# Designing a minibinder for an AN1-type domain-containing protein

The target is an AN1-type domain-containing protein from Chloroflexota.

Target sequence: MVVPVEESCSHRAGLFRPPCGRDAVAFCVYCGAPFCAEHGERNDDYTDVCVRKRCRAKYADVHEHRDFVRRHADSNRMSVCAHDDCRERMQHRCARCGLEFCEEHVAQRDTVDPNDPKRVEVRALVCEHCHERRKLWR

Starting binder: MLSREERIRRFERRFEEQFEIRFEAAYQAALDRSFGLVDRDFYRNFRRNFRRNAERAYQRAFERIFLQ

Predicted complex (target, then binder):
Amino acid sequence: MVVPVEESCSHRAGLFRPPCGRDAVAFCVYCGAPFCAEHGERNDDYTDVCVRKRCRAKYADVHEHRDFVRRHADSNRMSVCAHDDCRERMQHRCARCGLEFCEEHVAQRDTVDPNDPKRVEVRALVCEHCHERRKLWR
Amino acid sequence: MLSREERIRRFERRFEEQFEIRFEAAYQAALDRSFGLVDRDFYRNFRRNFRRNAERAYQRAFERIFLQ
């Protein structure tokens, strides 16, 4: 028989405040902190997120990035650069998002795959969109 | 003829087998929706959440089948 999770919510309302302590309903996929129904959100796809600003920002960024890729995939189907309002022929693939861009809309940049356990920084062609988002995912 | 205990053990084994299949599918879908934008611990935390929900569904099914 499996044992249910018996964790308590770790949320603190301020620097010197004690943790909430209510029964946890989930764990944050980004920081791992247990949270109660008041201090986070459960999602149908199990990507449950606590109320911490950095974790909510990561969750929002995933959705914004997905929308970005969806919007610009049609350009790539027409062999056109994925950059907003660009109509140049696509030539290079961004190492982070996989969309293709013209020479003006990718550059050699230092990049880290957040899923790489070694966190090795490499130089690769990366679009401006993915470059601007790097600090959130460091 | 299977005893009650043997039927329970088979039910638990089936749960574990189905868990792994369902988990891999759910995790791959979540990874695809995230375009690989996940943290170092995302796999572990996601698995904990998925398992928690699967265990609750297992408990409800167990009660329905064996505890009436």

All structures and binding effects here are model predictions, and experiments might show otherwise.

## The binder's loop and flanking helices

What does p.Asp39Glu + p.Phe46Ser + p.Glu55Gly do to the binder?

Result: The mutant is far less likely to bind, by the model, and has no reliable pose. Originally, loop residue Asp39 forms a salt bridge with target Lys58, while in helix 2, Phe46 rests against target Tyr46 and Thr47, and Glu55 against target Val2. Any of these contacts could matter.

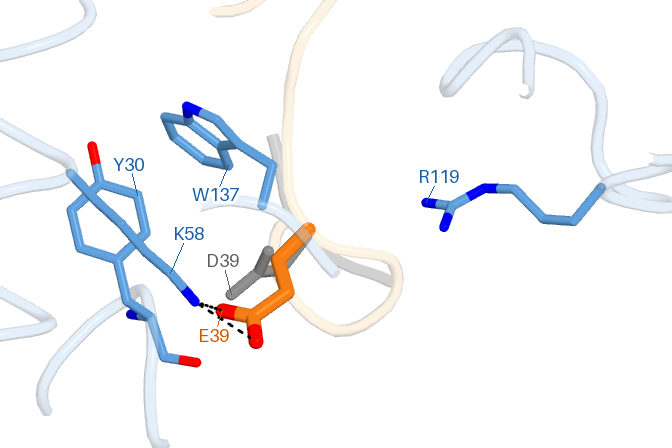
Substitution p.Asp39Glu with target Tyr30, Lys58, Arg119 and Trp137; old side chains are gray, new ones orange and target residues blue. Only one of the repeated predictions is pictured each time, with dashes for its possible hydrogen bonds; the text counts only contacts that most of the models share.

How does p.Val38Ile + p.Arg51Phe fare?

Result: The modelled interaction gets weaker. Loop position 38 only grazes the target either way, and Phe51 in helix 2 gains contact with target Pro4. Binder Arg33 now approaches target Arg66, so repulsion may contribute.

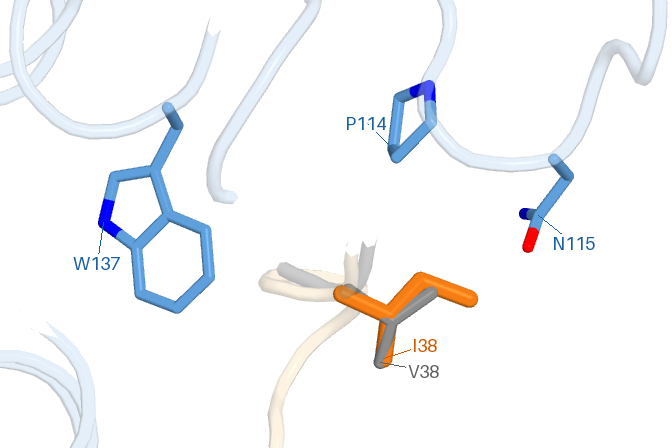
Substitution p.Val38Ile with target Pro114, Asn115 and Trp137.

What follows from p.Arg40Pro + p.Arg52Met?

Result: The modelled interaction gets stronger, and this mutant becomes the parent sequence. In helix 2, position 52 trades a hydrogen bond to the backbone of target Ala24 for packing against target Val25 and Phe27, nonpolar partners that plausibly suit methionine. Loop position 40 stops brushing the like-charged target Arg119, which may also help.

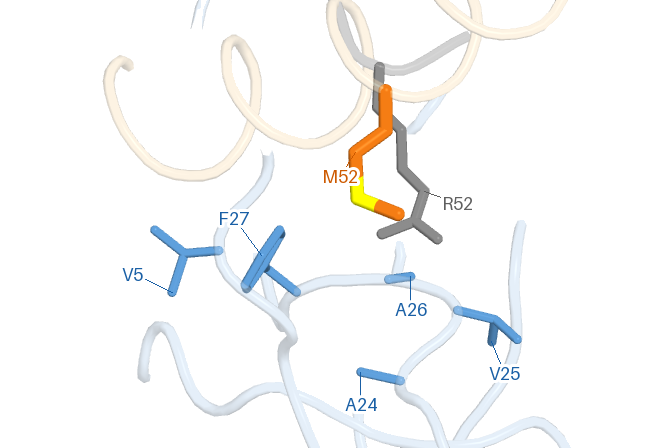
Substitution p.Arg52Met with target Ala24, Val25 and Phe27.

How do the conservative substitutions p.Arg33Lys + p.Asn45Gln compare?

Result: By the model, binding is less likely. Lys33 in helix 1 keeps the salt bridge to target Asp45. In helix 2, Gln45 touches more residues but loses asparagine's hydrogen bonds to the backbone of target Cys28 and Val29, perhaps because it is too long.

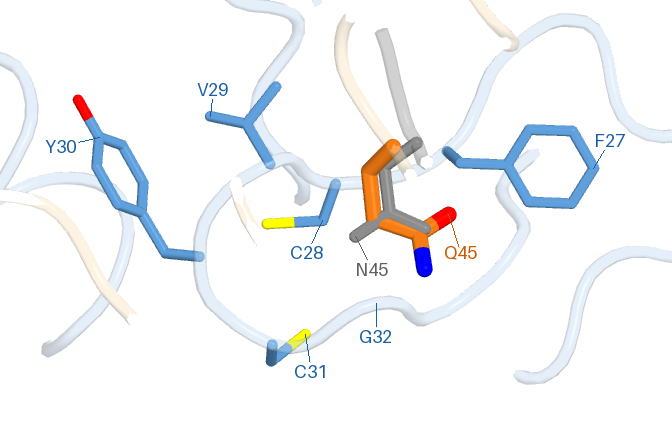
Substitution p.Asn45Gln with target Cys28, Val29 and Gly32.

What is the effect of p.Phe35Tyr + p.Val38Leu + p.Arg48Glu?

Result: The modelled interaction gets much weaker. Tyr35 in the loop retains target His65 and Arg66 and adds Val69, but position 38 loses a backbone hydrogen bond to target Arg119. Glu48 in helix 2 hardly reaches target Phe27, where arginine packed, and binder Asn45 loses its bond to target Cys28.

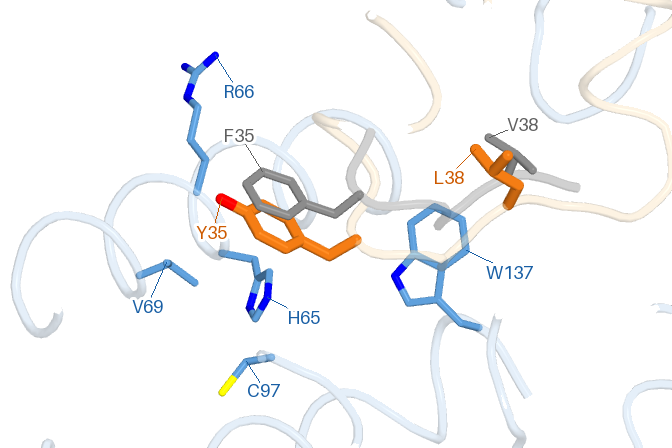
Substitutions p.Phe35Tyr + p.Val38Leu with target His65, Arg66, Val69 and Trp137.

And p.Phe35Asn + p.Asp39Glu + p.Phe42Leu?

Result: The model makes binding far less likely. Asn35 loses target Arg66, and Glu39 keeps the salt bridge but leaves target Tyr30. Leu42 in helix 2 still meets target Val29. Removing two aromatic rings may loosen the fit, as other helix 2 contacts also disappear.

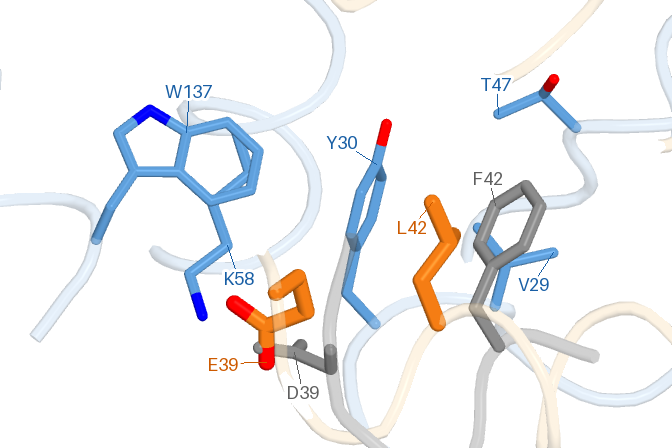
Substitutions p.Asp39Glu + p.Phe42Leu with target Val29, Tyr30 and Lys58.

## The target's N-terminus and helical face

What happens with p.Arg51Leu + p.Glu55Tyr?

Result: The mutant is more likely to bind, by the model, and becomes the parent sequence. Neither helix 2 position had a lasting contact; now Leu51 lies against target Val2 and Pro4, and Tyr55 against target Val3 and Pro4. Binder Phe15 and Glu16 also engage target Met1. This nonpolar tail seems to suit hydrophobic partners.

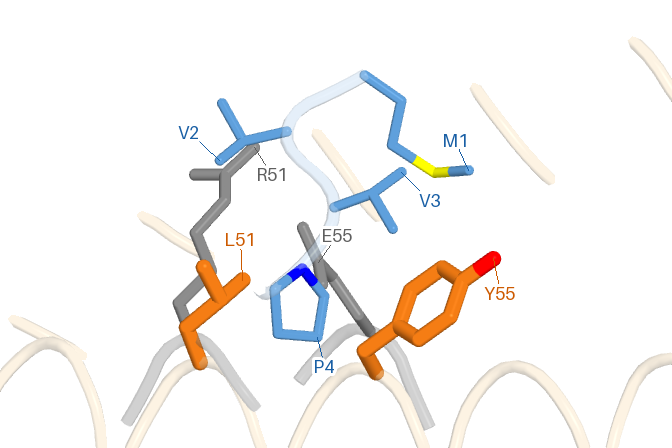
Substitutions p.Arg51Leu + p.Glu55Tyr with target Met1 through Pro4.

Where does p.Glu16Trp + p.Leu37Val lead?

Result: The modelled interaction weakens. Trp16 in helix 1 still touches target Met1 but loses glutamate's hydrogen bond to its backbone. In the loop, Val37 keeps target Trp137 but exchanges Val62 and His65 for Pro114, probably lacking leucine's reach.

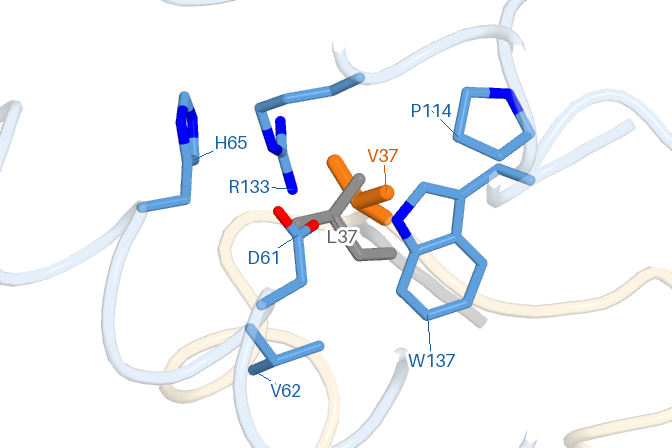
Substitution p.Leu37Val with target Val62, His65, Pro114 and Trp137.

How does p.Arg33Tyr + p.Phe46Leu compare with the parent sequence?

Result: It is much less likely to bind, by the model. Tyr33 gains a hydrogen bond to target His63 but, being neutral, forfeits the salt bridge to target Asp45. The smaller Leu46 holds target Tyr46 but loses Thr47.

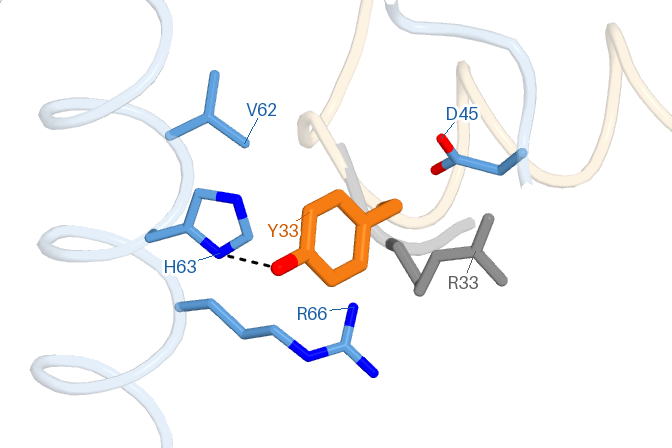
Substitution p.Arg33Tyr with target Asp45, His63 and Arg66.

What comes of p.Asn45Phe + p.Tyr55Leu?

Result: The modelled interaction becomes far weaker. Phe45 spreads over target Val29 through Gly32, but its ring cannot replace asparagine's hydrogen bonds. Leu55 loses hold of target Val3 and Pro4, suggesting that hydrophobicity alone is insufficient there.

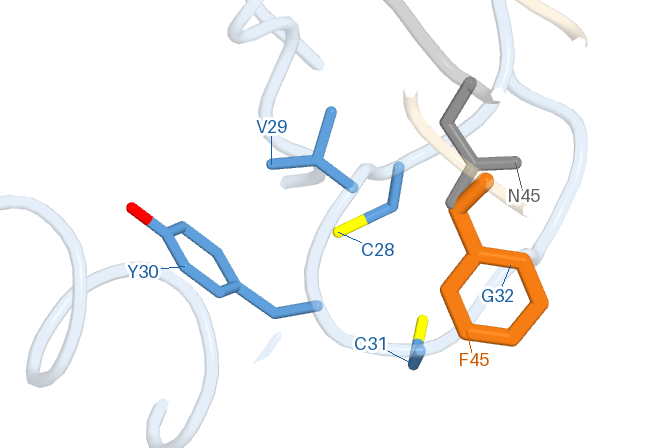
Substitution p.Asn45Phe with target Cys28 through Gly32.

What about p.Phe15Arg + p.Ala26Glu + p.Leu37Arg?

Result: The modelled interaction is about unchanged, and the parent sequence stays. Arg37 preserves leucine's packing and adds a salt bridge to target Asp61 and hydrogen bonds to His65 and His129, but nears the positive target Arg133. In helix 1, Glu26 newly reaches target Tyr46, while Arg15 largely releases target Met1. Gains and losses may cancel.

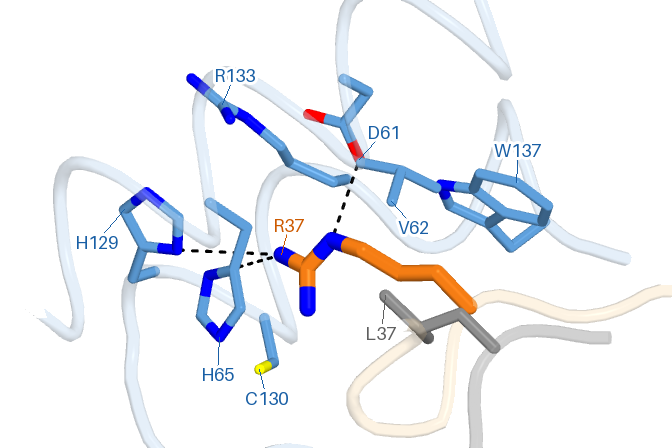
Substitution p.Leu37Arg with target Asp61, His65, His129 and Arg133.

## The target's strands and neighboring loops

How does p.Phe35Leu + p.Pro40Arg + p.Met52Arg fare?

Result: Binding becomes less likely, by the model. Leu35 loses target Val69, and Arg40 only skims target Arg119, where proline packed. Arg52 hydrogen-bonds to the backbone of target Ala24 and Val25, but leaves Phe27 and approaches the like-charged target Arg42, apparently a poor trade.

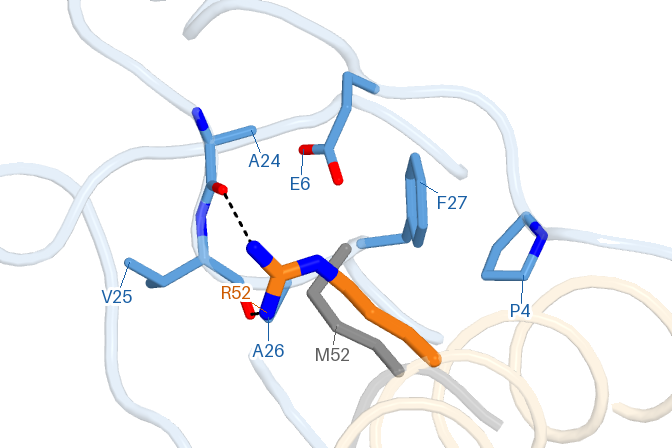
Substitution p.Met52Arg with target Ala24, Val25 and Phe27.

What does p.Phe42Val + p.Met52Glu do?

Result: The mutant is far less likely to bind, by the model, with no dependable pose. In the parent sequence, Phe42 covers target Val29, and Met52 covers target Val25 and Phe27. Shrinking one and charging the other probably undermines this hydrophobic packing.

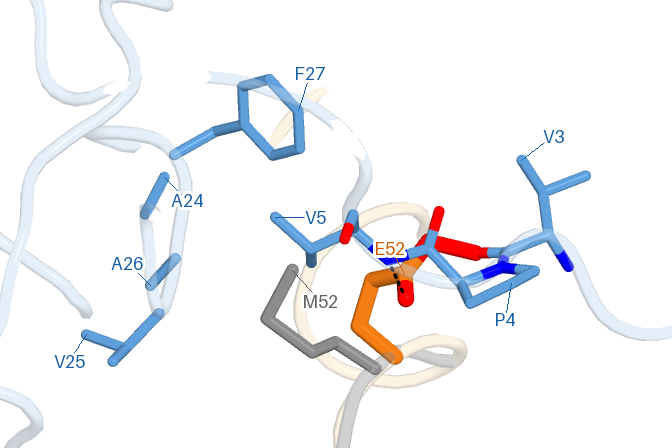
Substitution p.Met52Glu with target Val25 and Phe27.

What is the effect of p.Arg33Lys + p.Phe42Leu?

Result: The modelled interaction weakens sharply. Lys33 still pairs with target Asp45, though without arginine's packing, and Leu42 still touches target Val29. However, binder Leu37 loses target Val62 and His65, and binder Asp39 stops packing against target Lys58. The replaced residues may help position the loop between them.

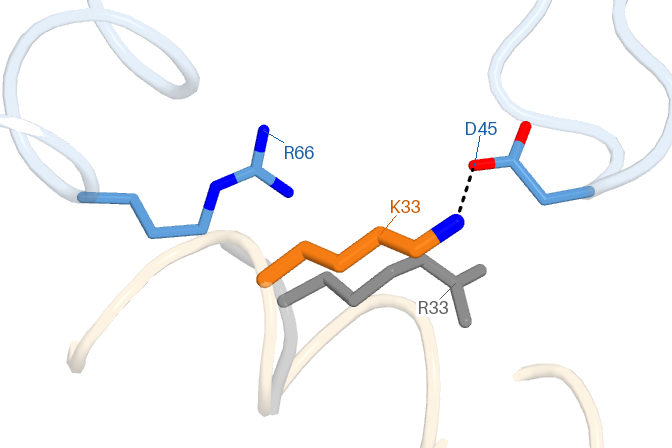
Substitution p.Arg33Lys with target Asp45 and Arg66.

And p.Phe46Trp + p.Arg48Tyr + p.Asn49Arg?

Result: Binding is far less likely, by the model, and no trustworthy pose emerges. In the parent's helix 2, Arg48 pairs with target Glu7, and Asn49 hydrogen-bonds to target Asp48 and the backbone of target Phe27 and Tyr46. Bulkier residues at 46 and 49 may not fit this network.

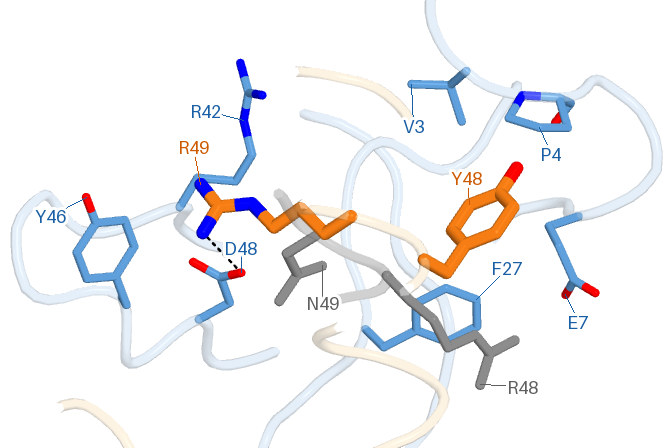
Substitutions p.Arg48Tyr + p.Asn49Arg with target Glu7, Phe27, Tyr46 and Asp48.

What follows from p.Arg33Lys + p.Leu37His + p.Asn53Glu?

Result: The modelled interaction gets much weaker. Lys33 retains its salt bridge, and Glu53 in helix 2 turns a hydrogen bond with target Arg42 into another. Yet His37 abandons target Val62 and His65, and binder Asn45 loses its bond to target Val29, losses that may outweigh the new charge pair.

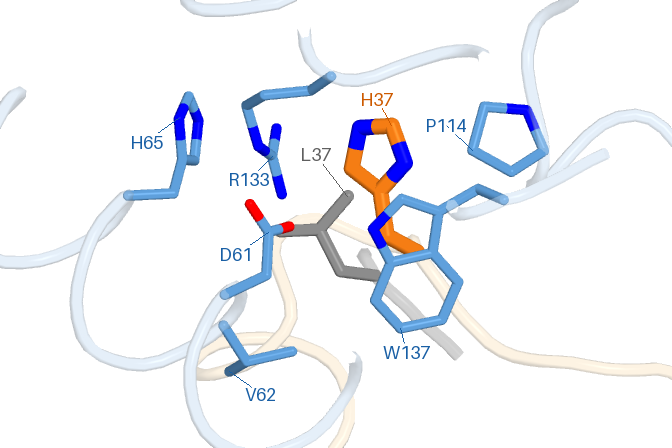
Substitution p.Leu37His with target Val62, His65, Arg133 and Trp137.

## The target's two ends and the binder's loop

What happens with p.Glu12Leu + p.Pro40Asp?

Result: The model rates this mutant less likely to bind. Leu12 in helix 1 scarcely touches target Met1, where glutamate packed. Asp40 forms a salt bridge with target Arg119, but binder Asp39 loses target Tyr30, as it did when Arg40 returned. Proline's rigidity may help shape the loop.

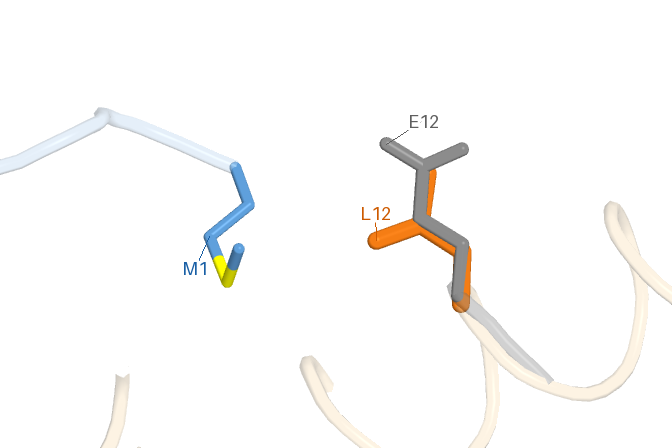
Substitution p.Glu12Leu with target Met1, the old binder overlaid on the new pose.

How does p.Phe35Trp + p.Phe42Leu + p.Phe46Trp compare?

Result: The modelled interaction is far weaker. Leu42 and Trp46 gain contacts, but Trp35 leaves target His65, Arg66 and Val69 for Arg96, and binder Leu37 loses its packing. The larger ring at 35 may displace the loop.

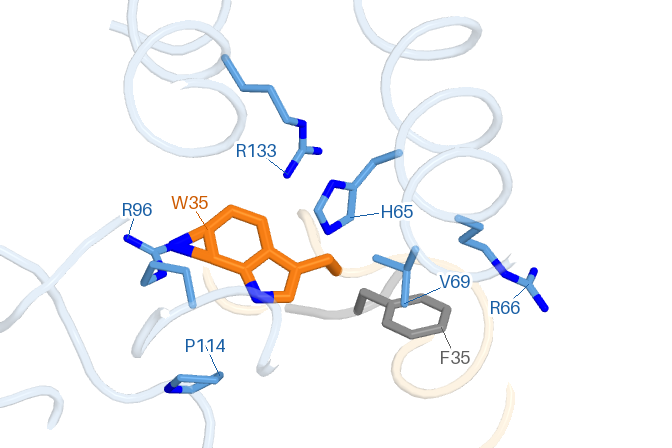
Substitution p.Phe35Trp with target His65, Arg66, Val69 and Arg96.

What comes of p.Glu16Asp + p.Asp39Met + p.Tyr43Arg?

Result: The modelled interaction gets stronger, making this mutant the parent sequence. Met39 gives up the salt bridge but still packs against target Lys58 and Tyr30 and adds Trp137, whose ring plausibly suits a flexible nonpolar chain. Asp16 touches target Met1 without glutamate's hydrogen bond, and position 43 in helix 2 has no persistent contact either way. No mutant separates their contributions.

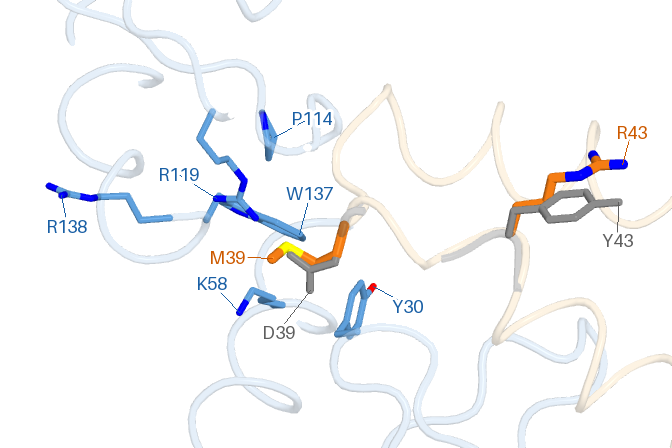
Substitutions p.Asp39Met + p.Tyr43Arg with target Tyr30, Lys58 and Trp137.

## The whole interface

The best design carries p.Glu16Asp + p.Asp39Met + p.Arg40Pro + p.Tyr43Arg + p.Arg51Leu + p.Arg52Met + p.Glu55Tyr. By the model, it is far more likely to bind than the starting binder, and its interface is confidently predicted.

Final binder: MLSREERIRRFERRFDEQFEIRFEAAYQAALDRSFGLVMPDFRRNFRRNFLMNAYRAYQRAFERIFLQ

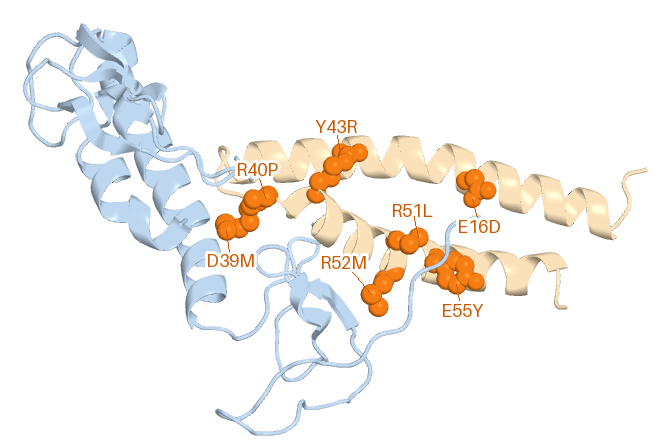
The final complex, with the target pale blue, the binder pale orange and side chains differing from the start as orange spheres.

Because substitutions come in groups, each positional preference is an inference. The predictions favor hydrophobic coverage: binder Leu51 and Tyr55 on the target's N-terminal tail, Met52 on target Val25 and Phe27, and Met39 against target Tyr30, Lys58 and Trp137. They favor phenylalanine at binder positions 35, 42 and 46, proline at 40, and a side chain at 37 that reaches target Val62 and His65, as leucine and arginine do.

Among polar contacts, they favor the short amides of binder Asn45 and Asn49 for bonding to the target backbone, with binder Arg33 and Arg48 facing target Asp45 and Glu7. They disfavor resizing the three phenylalanines, enlarging those asparagines, placing a charge at 52, or sacrificing existing packing for an extra salt bridge.